# Side-chain replacements in an antibody against excinuclease ABC subunit B

The target is a sequence from Alphaproteobacteria annotated as excinuclease ABC subunit B, possibly a single domain of it. The site consists mainly of strands and their adjoining loops, with a little helix.

Target sequence: MRLILTFLFLAAMPAHAWQATTDGRLCVLTHSEAQGDVRLTYDPAGPAYSITLRRPAPWPDAPVLALRFDGPRGLTITTDRHVMADANTSLTVTDRGFGNVLNGLEFNDEATALIGDQTTRFSLKGAAPEVRIFRDCTVAGLV

Starting antibody Fv: VH: QVQLVQSGAEVKKPGASVKVSCKAFGYTSTIDDNHWVRQAPGQGLEWVGWINPDKGDTNYAQKFQGRVTMTRDTSISTAYMELSRLRSDDTAVYYCARLDYKKNPKWIWGQGTMVTVSS VL: DIQMTQSPSSVSASVGDRVTIACRASESVISDYNWYQQRPGKAPQLLIYATRHLDSGVPSRFSGSGSGTDFTLTINSLQPEDFATYYCQQHFFKPLTFGGGTKLEIK

This is the structural model for those sequences.
């Protein structure tokens, strides 16, 4: 009940918050919630961006993924280029350009991944300043 | 199963306004923004703007800023586009369209509303 | 804004021919592209969604392909009912962006 239980119940740590970092040469942007994790990368060697959406349970295997952003500058992105991994708990999309994804994350309040019958929502609270750091990383070059 | 039904054709004089309605049937909570697109006779498709049917947020093409107003009435599942200070080059078929995510994401289009602007 | 360049603007072909219509986007982003058929006096009708997936009821002679900035619609063994104008579309940006159209005329 002491520090350990207090830490578990009062988890004020921003471990789930949007955070821009680096991992070797990669620019990285991450966020975690109970329903899943989001990880964006930019690899200057590609160059290529990726977004990986991870759930505790498998994503449905369906032909089209939609990413919906709700807020002042809302938009919806659809793609059939998602790749499943980790017993279908991981969904990754890779492309040379992520301007639409980054605008969705920076300027809106909520992101929703929709595939098959599965809907998974992520809060964008605190995302805007971290997306700006991620963008700065992508143009600064690493190492 | 999702269907968009638009109001009937309109004939207007230059300087007037027109308001086109788009009523939605068979909706689920997985339907996106209501977009408006127009097509002048013999021309391609031109985006006018969108409105979020739940929150009422709007975004207009810069060409139409100050002349277009998009509204909705959630109680009857209807979106509206009003275009003011009409000119002869506003003569077009006006379509509403929405992305439906229910099974496979696809765009559902209304049947179109012909708006004729002539003296 | 993404600009879409569609070519050719028109094509004349015979029944049984193979026709290819091209669409180029001004930049690459995560997205898929749709293809529409529009017959005179009618609303555009979806043919292909998500770059390569046929809409329900669309004949298998239609196919879509592409990635990045370059996308194509192919009609194999052209039929008389395929006389129409064809549009490519991206649907995730503001504004929505359409190709200029390709008018397919049957000889």
């Amino acid at each position: 009940m002491r520090l350990i239980l207090t830490f578990l119940f009062l988890a004020a740590m921003p471990a789930h918050a949007w955070q821009a970092t680096t991992d070797g040469r990669l620019c990285v942007l991450t966020h975690s919630e109970a329903q899943g994790d989001v990880r964006l990368t930019y690899d200057p060697a590609g160059p290529a961006y990726s977004i990986t959406l991870r759930r505790p349970a498998p994503w449905p295997d369906a032909p089209v993924l939609a990413l919906r952003f709700d807020g002042p500058r809302g938009l919806t992105i659809t793609t059939d280029r998602h790749v499943m991994a980790d017993a279908n708990t991981s969904l990754t999309v890779t492309d040379r350009g992520f301007g639409n994804v980054l605008n969705g994350l920076e300027f809106n309040d909520e992101a929703t991944a929709l595939i098959g019958d599965q809907t998974t929502r992520f809060s964008l609270k605190g995302a805007a300043p971290e997306v700006r750091i991620f963008r700065d990383c992508t143009v600064a070059g690493l190492v | 199963q999702v269907q968009l039904v638009q109001s009937g054709a309109e004939v207007k004089k230059p300087g007037a306004s027109v308001k086109v309605s788009c009523k939605a049937f068979g909706y689920t909570s997985t339907i996106d923004d209501n977009h408006w697109v127009r097509q002048a006779p013999g021309q391609g498709l031109e985006w006018v703007g969108w409105i979020n049917p739940d929150k009422g947020d709007t975004n207009y093409a810069q060409k139409f800023q100050g002349r277009v107003t998009m509204t909705r009435d959630t109680s009857i599942s209807t979106a509206y586009m009003e275009l003011s200070r009409l000119r002869s080059d506003d003569t077009a078929v006006y379509y509403c369209a929405r992305l439906d995510y229910k099974k496979n994401p696809k765009w559902i289009w209304g049947q179109g509303t012909m708006v004729t602007v002539s003296s | 804004d993404i600009q879409m360049t569609q070519s050719p603007s028109s094509v004349s072909a015979s029944v049984g021919d193979r026709v290819t219509i091209a669409c180029r986007a001004s930049e690459s982003v995560i997205s898929d592209y749709n293809w529409y058929q529009q017959r005179p006096g009618k609303a555009p009708q979806l043919l292909i969604y998500a770059t390569r997936h046929l809409d329900s009821g669309v004949p298998s002679r239609f196919s879509g392909s592409g990635s990045g900035t370059d996308f194509t619609l192919t009609i194999n063994s052209l039929q008389p009912e395929d006389f129409a104008t064809y549009y490519c579309q991206q649907h995730f940006f503001k504004p929505l962006t359409f190709g200029g159209g390709t008018k397919l005329e049957i000889k």

Residues are numbered sequentially along each chain, without an antibody numbering scheme. Nothing here is measured experimentally: structures and binding effects alike are computational predictions.

The target strand from L75 to T79 runs through the site and leads into a loop carrying D80. Other target strands contribute R68, D70, D95 and L114, loops supply V64 and F98, and N100 lies in a helix. Each step changes the baseline, meaning the best design so far, and is compared with it.

## Step 1: light-chain D32Q + A50K

If the binder is given light-chain D32Q + A50K, it is predicted to bind the target far worse. In the baseline, D32 in CDR-L1 pairs its backbone with that of target T78 and hydrogen-bonds to the backbone of T79 and D80. A50 in CDR-L2 rests against target V64.

The variant cannot be placed reliably on the target. A long, charged lysine may fit poorly where alanine meets valine, but the effects of the two replacements cannot be separated. Neither is kept.

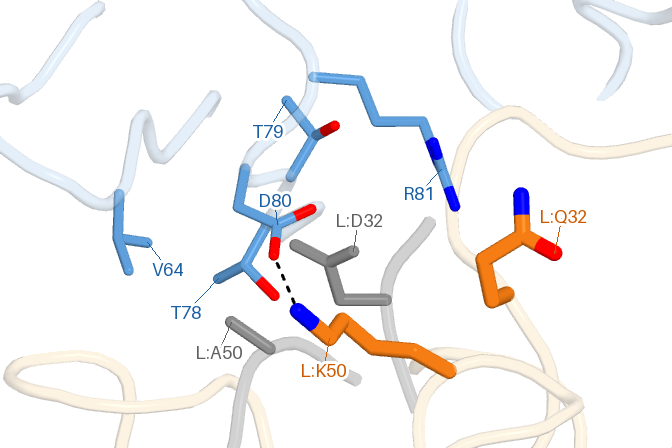
Light-chain D32Q + A50K near target V64, T78, T79 and D80, with old side chains gray, new ones orange and target residues blue. These views use one predicted model apiece and draw its polar contacts as dashes; the text goes by what most predictions agree on, which may be fewer bonds.

## Step 2: light-chain D32S

With light-chain D32S, the modelled complex stays about as stable as before. Serine preserves the backbone pairing with target T78 and adds hydrogen bonds to that residue. It removes a negative charge near target D80 but gives up aspartate's bonds to the T79 and D80 backbone. These changes may offset each other, and the baseline keeps D32.

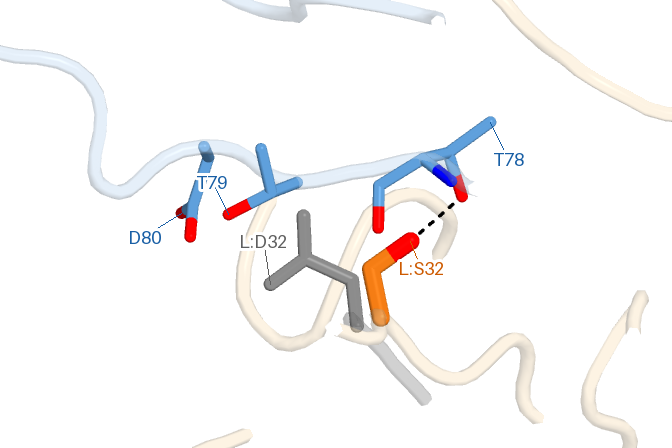
Light-chain D32S beside target T78, T79 and D80.

## Step 3: light-chain I30H + D32H

For light-chain I30H + D32H, the computed binding verdict is strongly unfavorable. I30 in CDR-L1 nestles among target I77, T79, V93, D95, F98 and V101, while its backbone hydrogen-bonds to G97 and N100.

No dependable arrangement emerges for the variant. A polar ring probably suits that largely hydrophobic pocket poorly, although the histidine at light-chain 32 could also disturb the pairing with target T78. The pair is dropped.

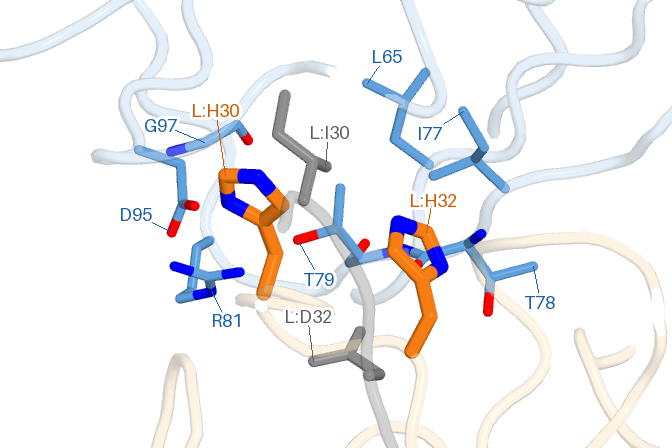
Light-chain I30H + D32H overlaid on the baseline pose, near target I77, T78, T79 and D95.

## Step 4: heavy-chain N52D

In silico, heavy-chain N52D should not appreciably alter affinity for the target. N52 in CDR-H2 only grazes target R68 and D70. Aspartate forms a salt bridge with the arginine but also approaches the negative D70, so attraction and repulsion plausibly cancel. The baseline is unchanged.

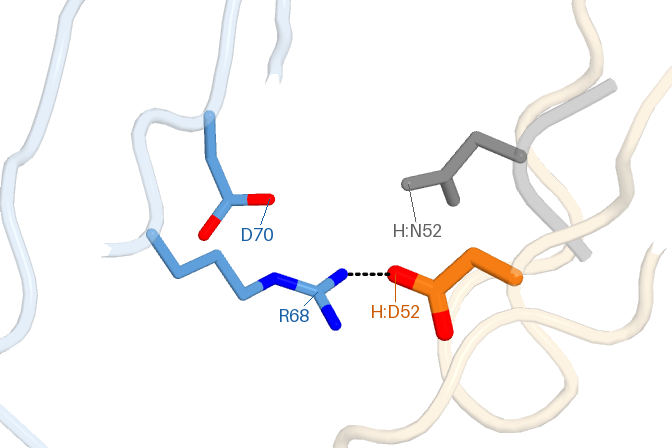
Heavy-chain N52D with target R68 and D70.

## Step 5: heavy-chain N104I

It would seem that heavy-chain N104I leaves predicted affinity about where it was. N104 in CDR-H3 just brushes target P63, and isoleucine finds no lasting contact. A hydrophobic side chain presumably offers little without a surface to bury against, and N104 stays.

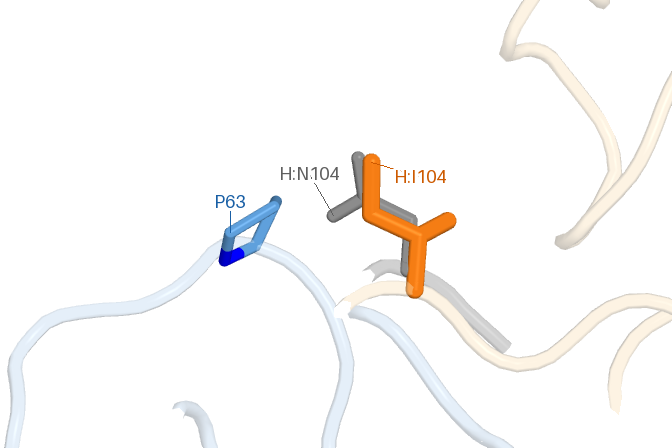
Heavy-chain N104I near target P63.

## Step 6: light-chain I30Q

Given light-chain I30Q, the binder is expected to bind the target far worse. Isoleucine's seat among target I77, V93 and F98 gives way to a complex with no trustworthy geometry. Unlike step 3, this isolates light-chain 30. The likely cost is burying an amide, which needs hydrogen-bond partners, among nonpolar groups. The baseline retains I30.

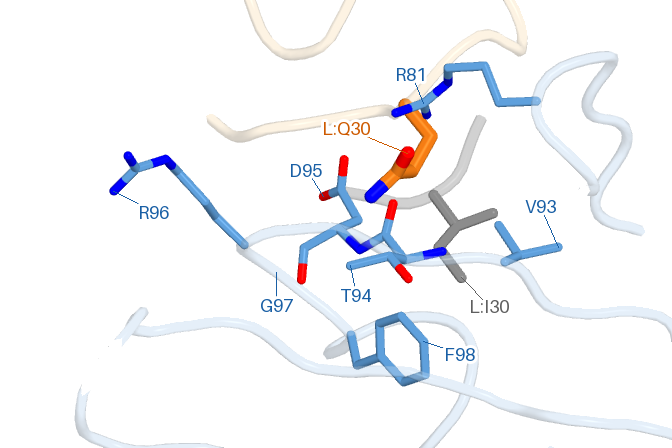
Light-chain I30Q overlaid on the baseline pose, near target V93, D95, G97 and F98.

## Step 7: heavy-chain D57K + Y101L

After heavy-chain D57K + Y101L, the modelled complex holds about as well as before. Y101 in CDR-H3 lies against target A66, T76 and L114 and hydrogen-bonds to T76, whereas leucine keeps only the T76 packing. Position 57 in CDR-H2 stays at the fringe near target G71 with either charge.

The contacts do not explain why losing so much of tyrosine's footprint costs so little. Neither replacement is carried forward.

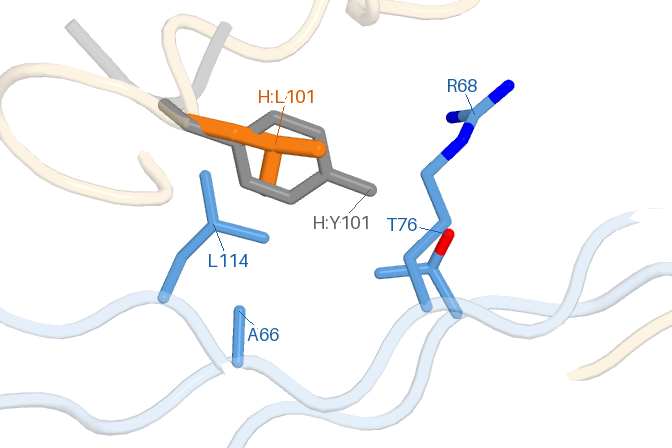
Heavy-chain Y101L with target A66, R68, T76 and L114.

## Step 8: light-chain I30F

Looking at light-chain I30F, the predicted binding verdict is unfavorable. Phenylalanine is hydrophobic, like the isoleucine that fits between target I77 and F98, yet the variant's placement is uncertain. Together with step 6, this suggests that the pocket selects for shape as well as hydrophobicity, with a broad, rigid ring fitting less well than a compact branched chain. I30 remains.

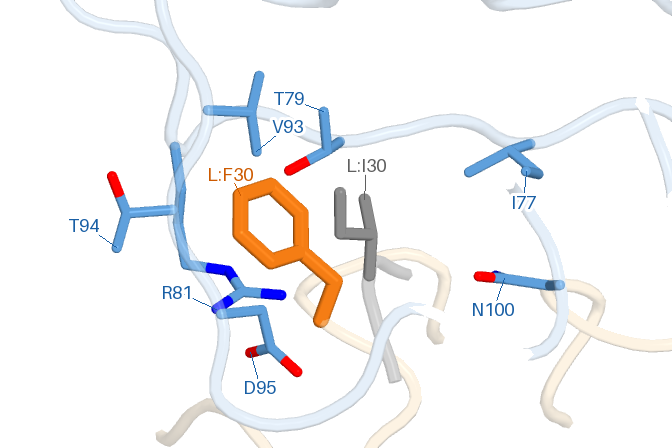
Light-chain I30F overlaid on the baseline pose, near target I77, T79, V93 and D95.

## Step 9: heavy-chain D33E + K103P

In silico, heavy-chain D33E + K103P should raise affinity for the target. Neither original residue makes a steady contact. Glutamate in CDR-H1, one methylene longer than aspartate, reaches target T76 with a hydrogen bond. Proline in CDR-H3 only skims target G116 but may stiffen its own loop.

Elsewhere, heavy-chain N52 bonds to target D70 and heavy-chain P105 meets target T78, while heavy-chain I31 loses its bond to target R68. The gain cannot be assigned to either replacement alone, and both enter the baseline.

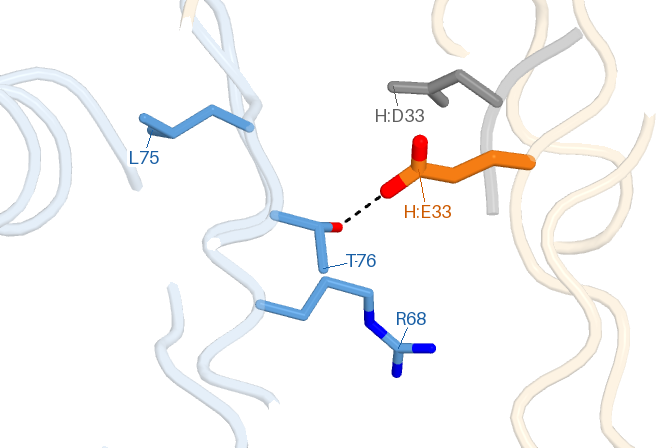
Heavy-chain D33E with target R68, L75 and T76.

## Step 10: light-chain F92A

Light-chain F92A appears to leave computed affinity higher. F92 in CDR-L3 leans on target I77, while alanine makes only glancing contact with L75 and N100. Meanwhile, light-chain I30 regains a contact with target V101 that lapsed in step 9, and heavy-chain N59 bonds to the target P72 backbone.

Removing the ring may let the surrounding loops settle better, so a side chain that touches the target is not necessarily helping. A92 joins the baseline.

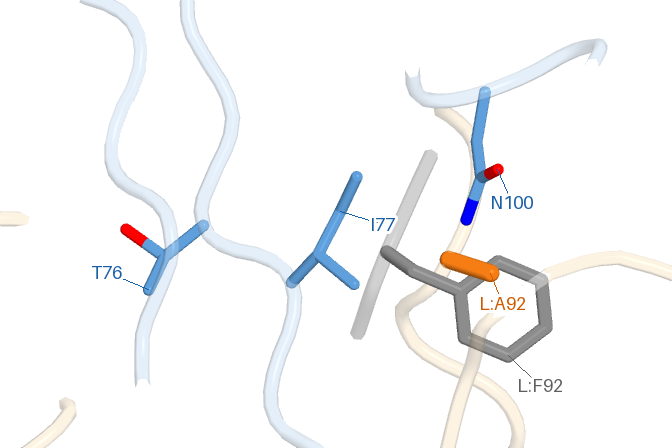
Light-chain F92A with target T76, I77 and N100.

## Step 11: light-chain R52L

If the binder receives light-chain R52L, it is predicted to bind far worse. R52 in CDR-L2 lies against target D80 and forms a salt bridge with it. Leucine hardly reaches that carboxylate and cannot balance its charge. With no other contact changing, the lost pairing is the likely cause, perhaps aggravated by the negative light-chain D32 nearby. R52 stays.

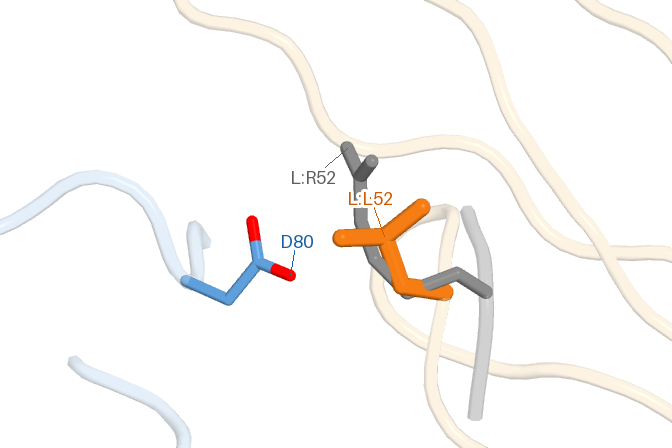
Light-chain R52L beside target D80.

## Step 12: light-chain I30Y

Owing to light-chain I30Y, the modelled complex weakens. Tyrosine gives up isoleucine's contacts with target I77, V93, F98 and V101, lying instead against G97 and N100 and bonding to the G99 backbone. Light-chain D32 also loses its backbone pairing with target T78, although other bonds to T78 form.

The ring seems too large for the pocket and appears to shift CDR-L1. The replacement is not kept.

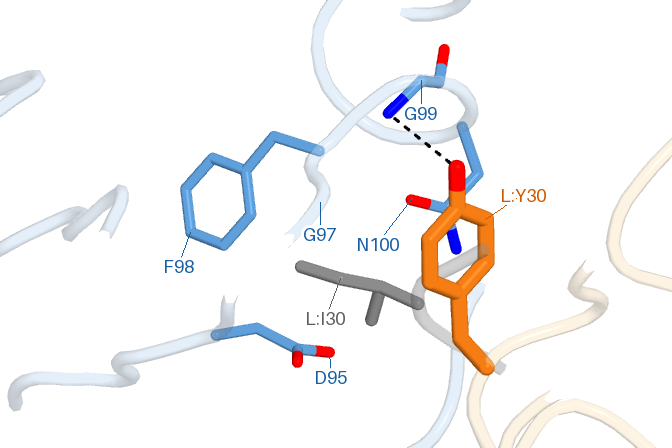
Light-chain I30Y near target G97, F98, G99 and N100, with the old binder overlaid on the new pose.

## Step 13: light-chain I30Y + H53R

For light-chain I30Y + H53R, the computed binding verdict is unfavorable. In CDR-L2, arginine turns histidine's hydrogen bond with target D80 into a salt bridge. Tyrosine again sits by target G97, G99 and N100, and the backbone pairing with T78 is again lost.

Step 12 suggests that tyrosine accounts for the decline. The salt bridge does not rescue it, and its value alone is unknown. The baseline stands.

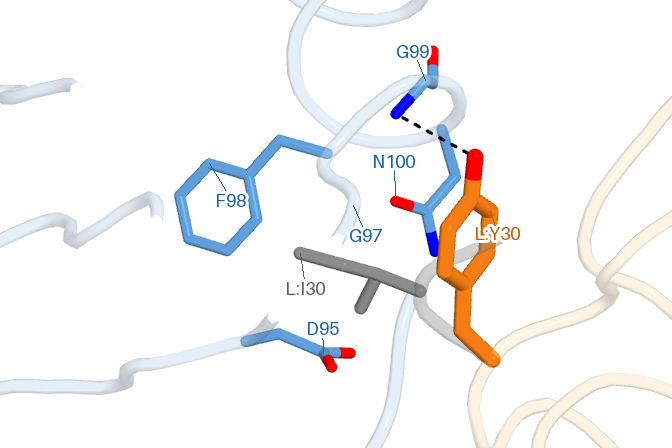
Light-chain I30Y in the paired variant, near target G97, G99 and N100, with the old binder overlaid on the new pose.

## Step 14: heavy-chain W50Y

In silico, heavy-chain W50Y should leave affinity essentially unaltered. W50 in CDR-H2 covers target G74, while the smaller tyrosine only skirts G74 and L75. The bond from heavy-chain N59 to target P72 also disappears. These contacts apparently contribute little, and the baseline keeps W50.

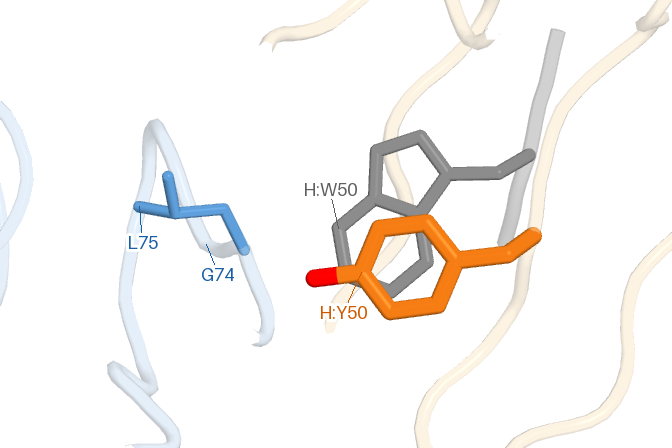
Heavy-chain W50Y with target G74 and L75.

## Step 15: heavy-chain N52D + D57Q

It would seem that heavy-chain N52D + D57Q leaves predicted affinity lower. Both original residues are marginal to this interface. As in step 4, D52 bridges to target R68 while approaching D70, and Q57 now bonds to the target G71 backbone. However, heavy-chain W50 and N59 lose their contacts with target G74 and P72.

Similar losses are tolerated in step 14, and N52D alone is neutral on an earlier baseline, so the cause is unclear. Both replacements are dropped.

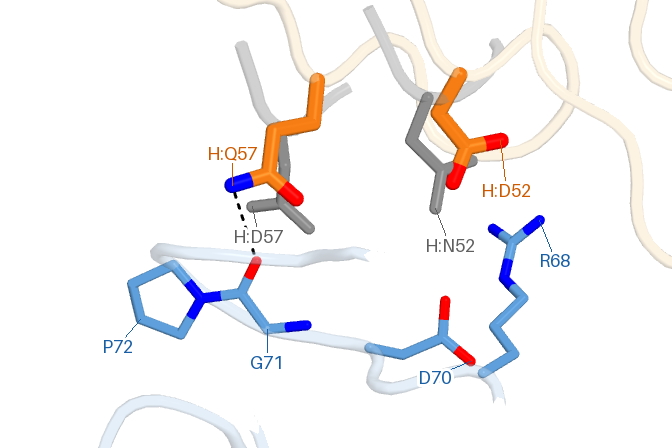
Heavy-chain N52D + D57Q with target R68, D70, G71 and P72.

## Step 16: light-chain A92T

Given light-chain A92T, the binder is expected to bind the target better. Where alanine scarcely meets the target, threonine forms a backbone-to-backbone hydrogen bond with target T76. Since alanine has the same backbone atoms, threonine's branched side chain probably helps by positioning the loop.

Across the interface, heavy-chain E33 gains a salt bridge with target R68, and heavy-chain K102 bonds to the target D117 backbone. These gains seem to outweigh the contacts lost by heavy-chain W50, N59 and L99. T92 enters the baseline.

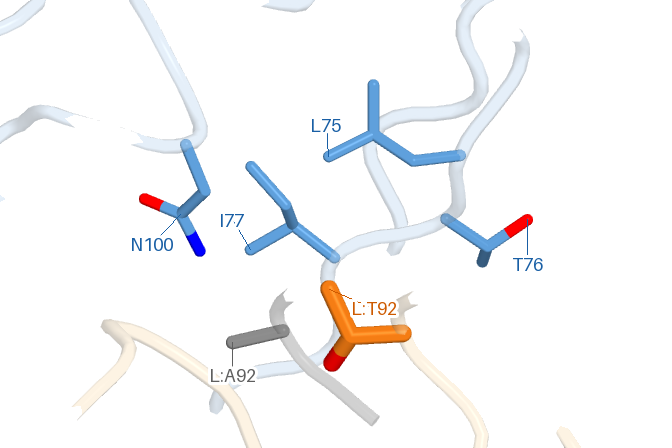
Light-chain A92T with target L75, T76, I77 and N100.

## Step 17: light-chain H91Y + T92N

Owing to light-chain H91Y + T92N, the complex is predicted to weaken. Tyrosine preserves histidine's packing and hydrogen bond with target T78. Asparagine bonds to the target T78 backbone but loses the pairing with T76. The heavy-chain links to target R68 and D117 from step 16 vanish too, although light-chain I30 and heavy-chain L99 gain contacts.

That reversal points toward T92N, but H91Y may share responsibility. Neither is kept.

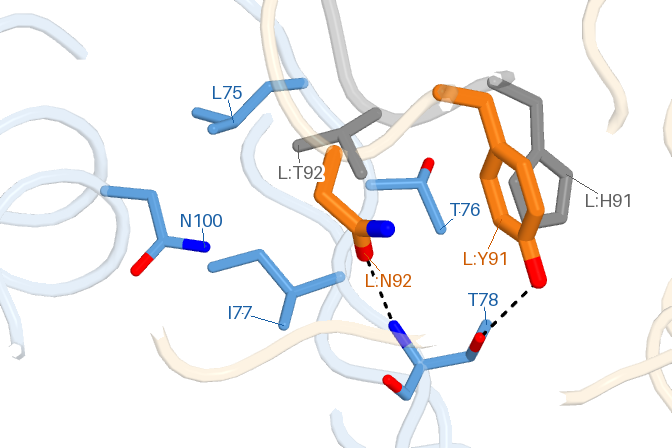
Light-chain H91Y + T92N with target T76, I77, T78 and N100.

## The resulting design

The best design is that of step 16, carrying heavy-chain D33E + K103P and light-chain F92T, reached by way of alanine. It is predicted to bind far better than the start, and its interface is modelled with confidence.

Final sequence: VH: QVQLVQSGAEVKKPGASVKVSCKAFGYTSTIDENHWVRQAPGQGLEWVGWINPDKGDTNYAQKFQGRVTMTRDTSISTAYMELSRLRSDDTAVYYCARLDYKPNPKWIWGQGTMVTVSS VL: DIQMTQSPSSVSASVGDRVTIACRASESVISDYNWYQQRPGKAPQLLIYATRHLDSGVPSRFSGSGSGTDFTLTINSLQPEDFATYYCQQHTFKPLTFGGGTKLEIK

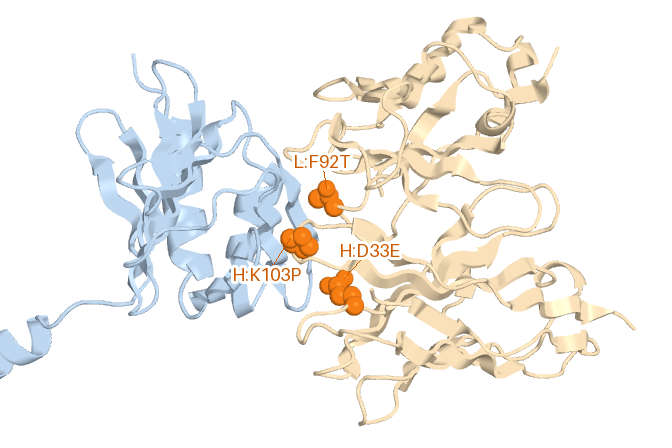
The whole final complex, with the target pale blue, the binder pale orange and side chains that differ from the start as orange spheres.

## What this target wants from a binder

The predictions most clearly favor a compact, branched hydrophobic residue at light-chain 30 and a positive charge at light-chain 52. Isoleucine, which ends up against target D95 and F98, outperforms every alternative tried, and arginine pairs with target D80.

They also favor backbone pairing along the target strand, with light-chain T92 meeting T76 and light-chain D32 meeting T78. Threonine does better than alanine or phenylalanine at 92, while a small polar residue, aspartate or serine, serves at 32. In the heavy chain, E33 and P103 are favored as a pair, with the glutamate ultimately reaching target R68.

The predictions argue against polar or aromatic residues at light-chain 30 and against removing the charge at light-chain 52. Larger residues at light-chain 32, 50 and 91 warrant caution, though they are tested only in pairs. The replacements tried at heavy-chain 50, 52, 57, 101 and 104 bring no predicted gain, even when they add a salt bridge.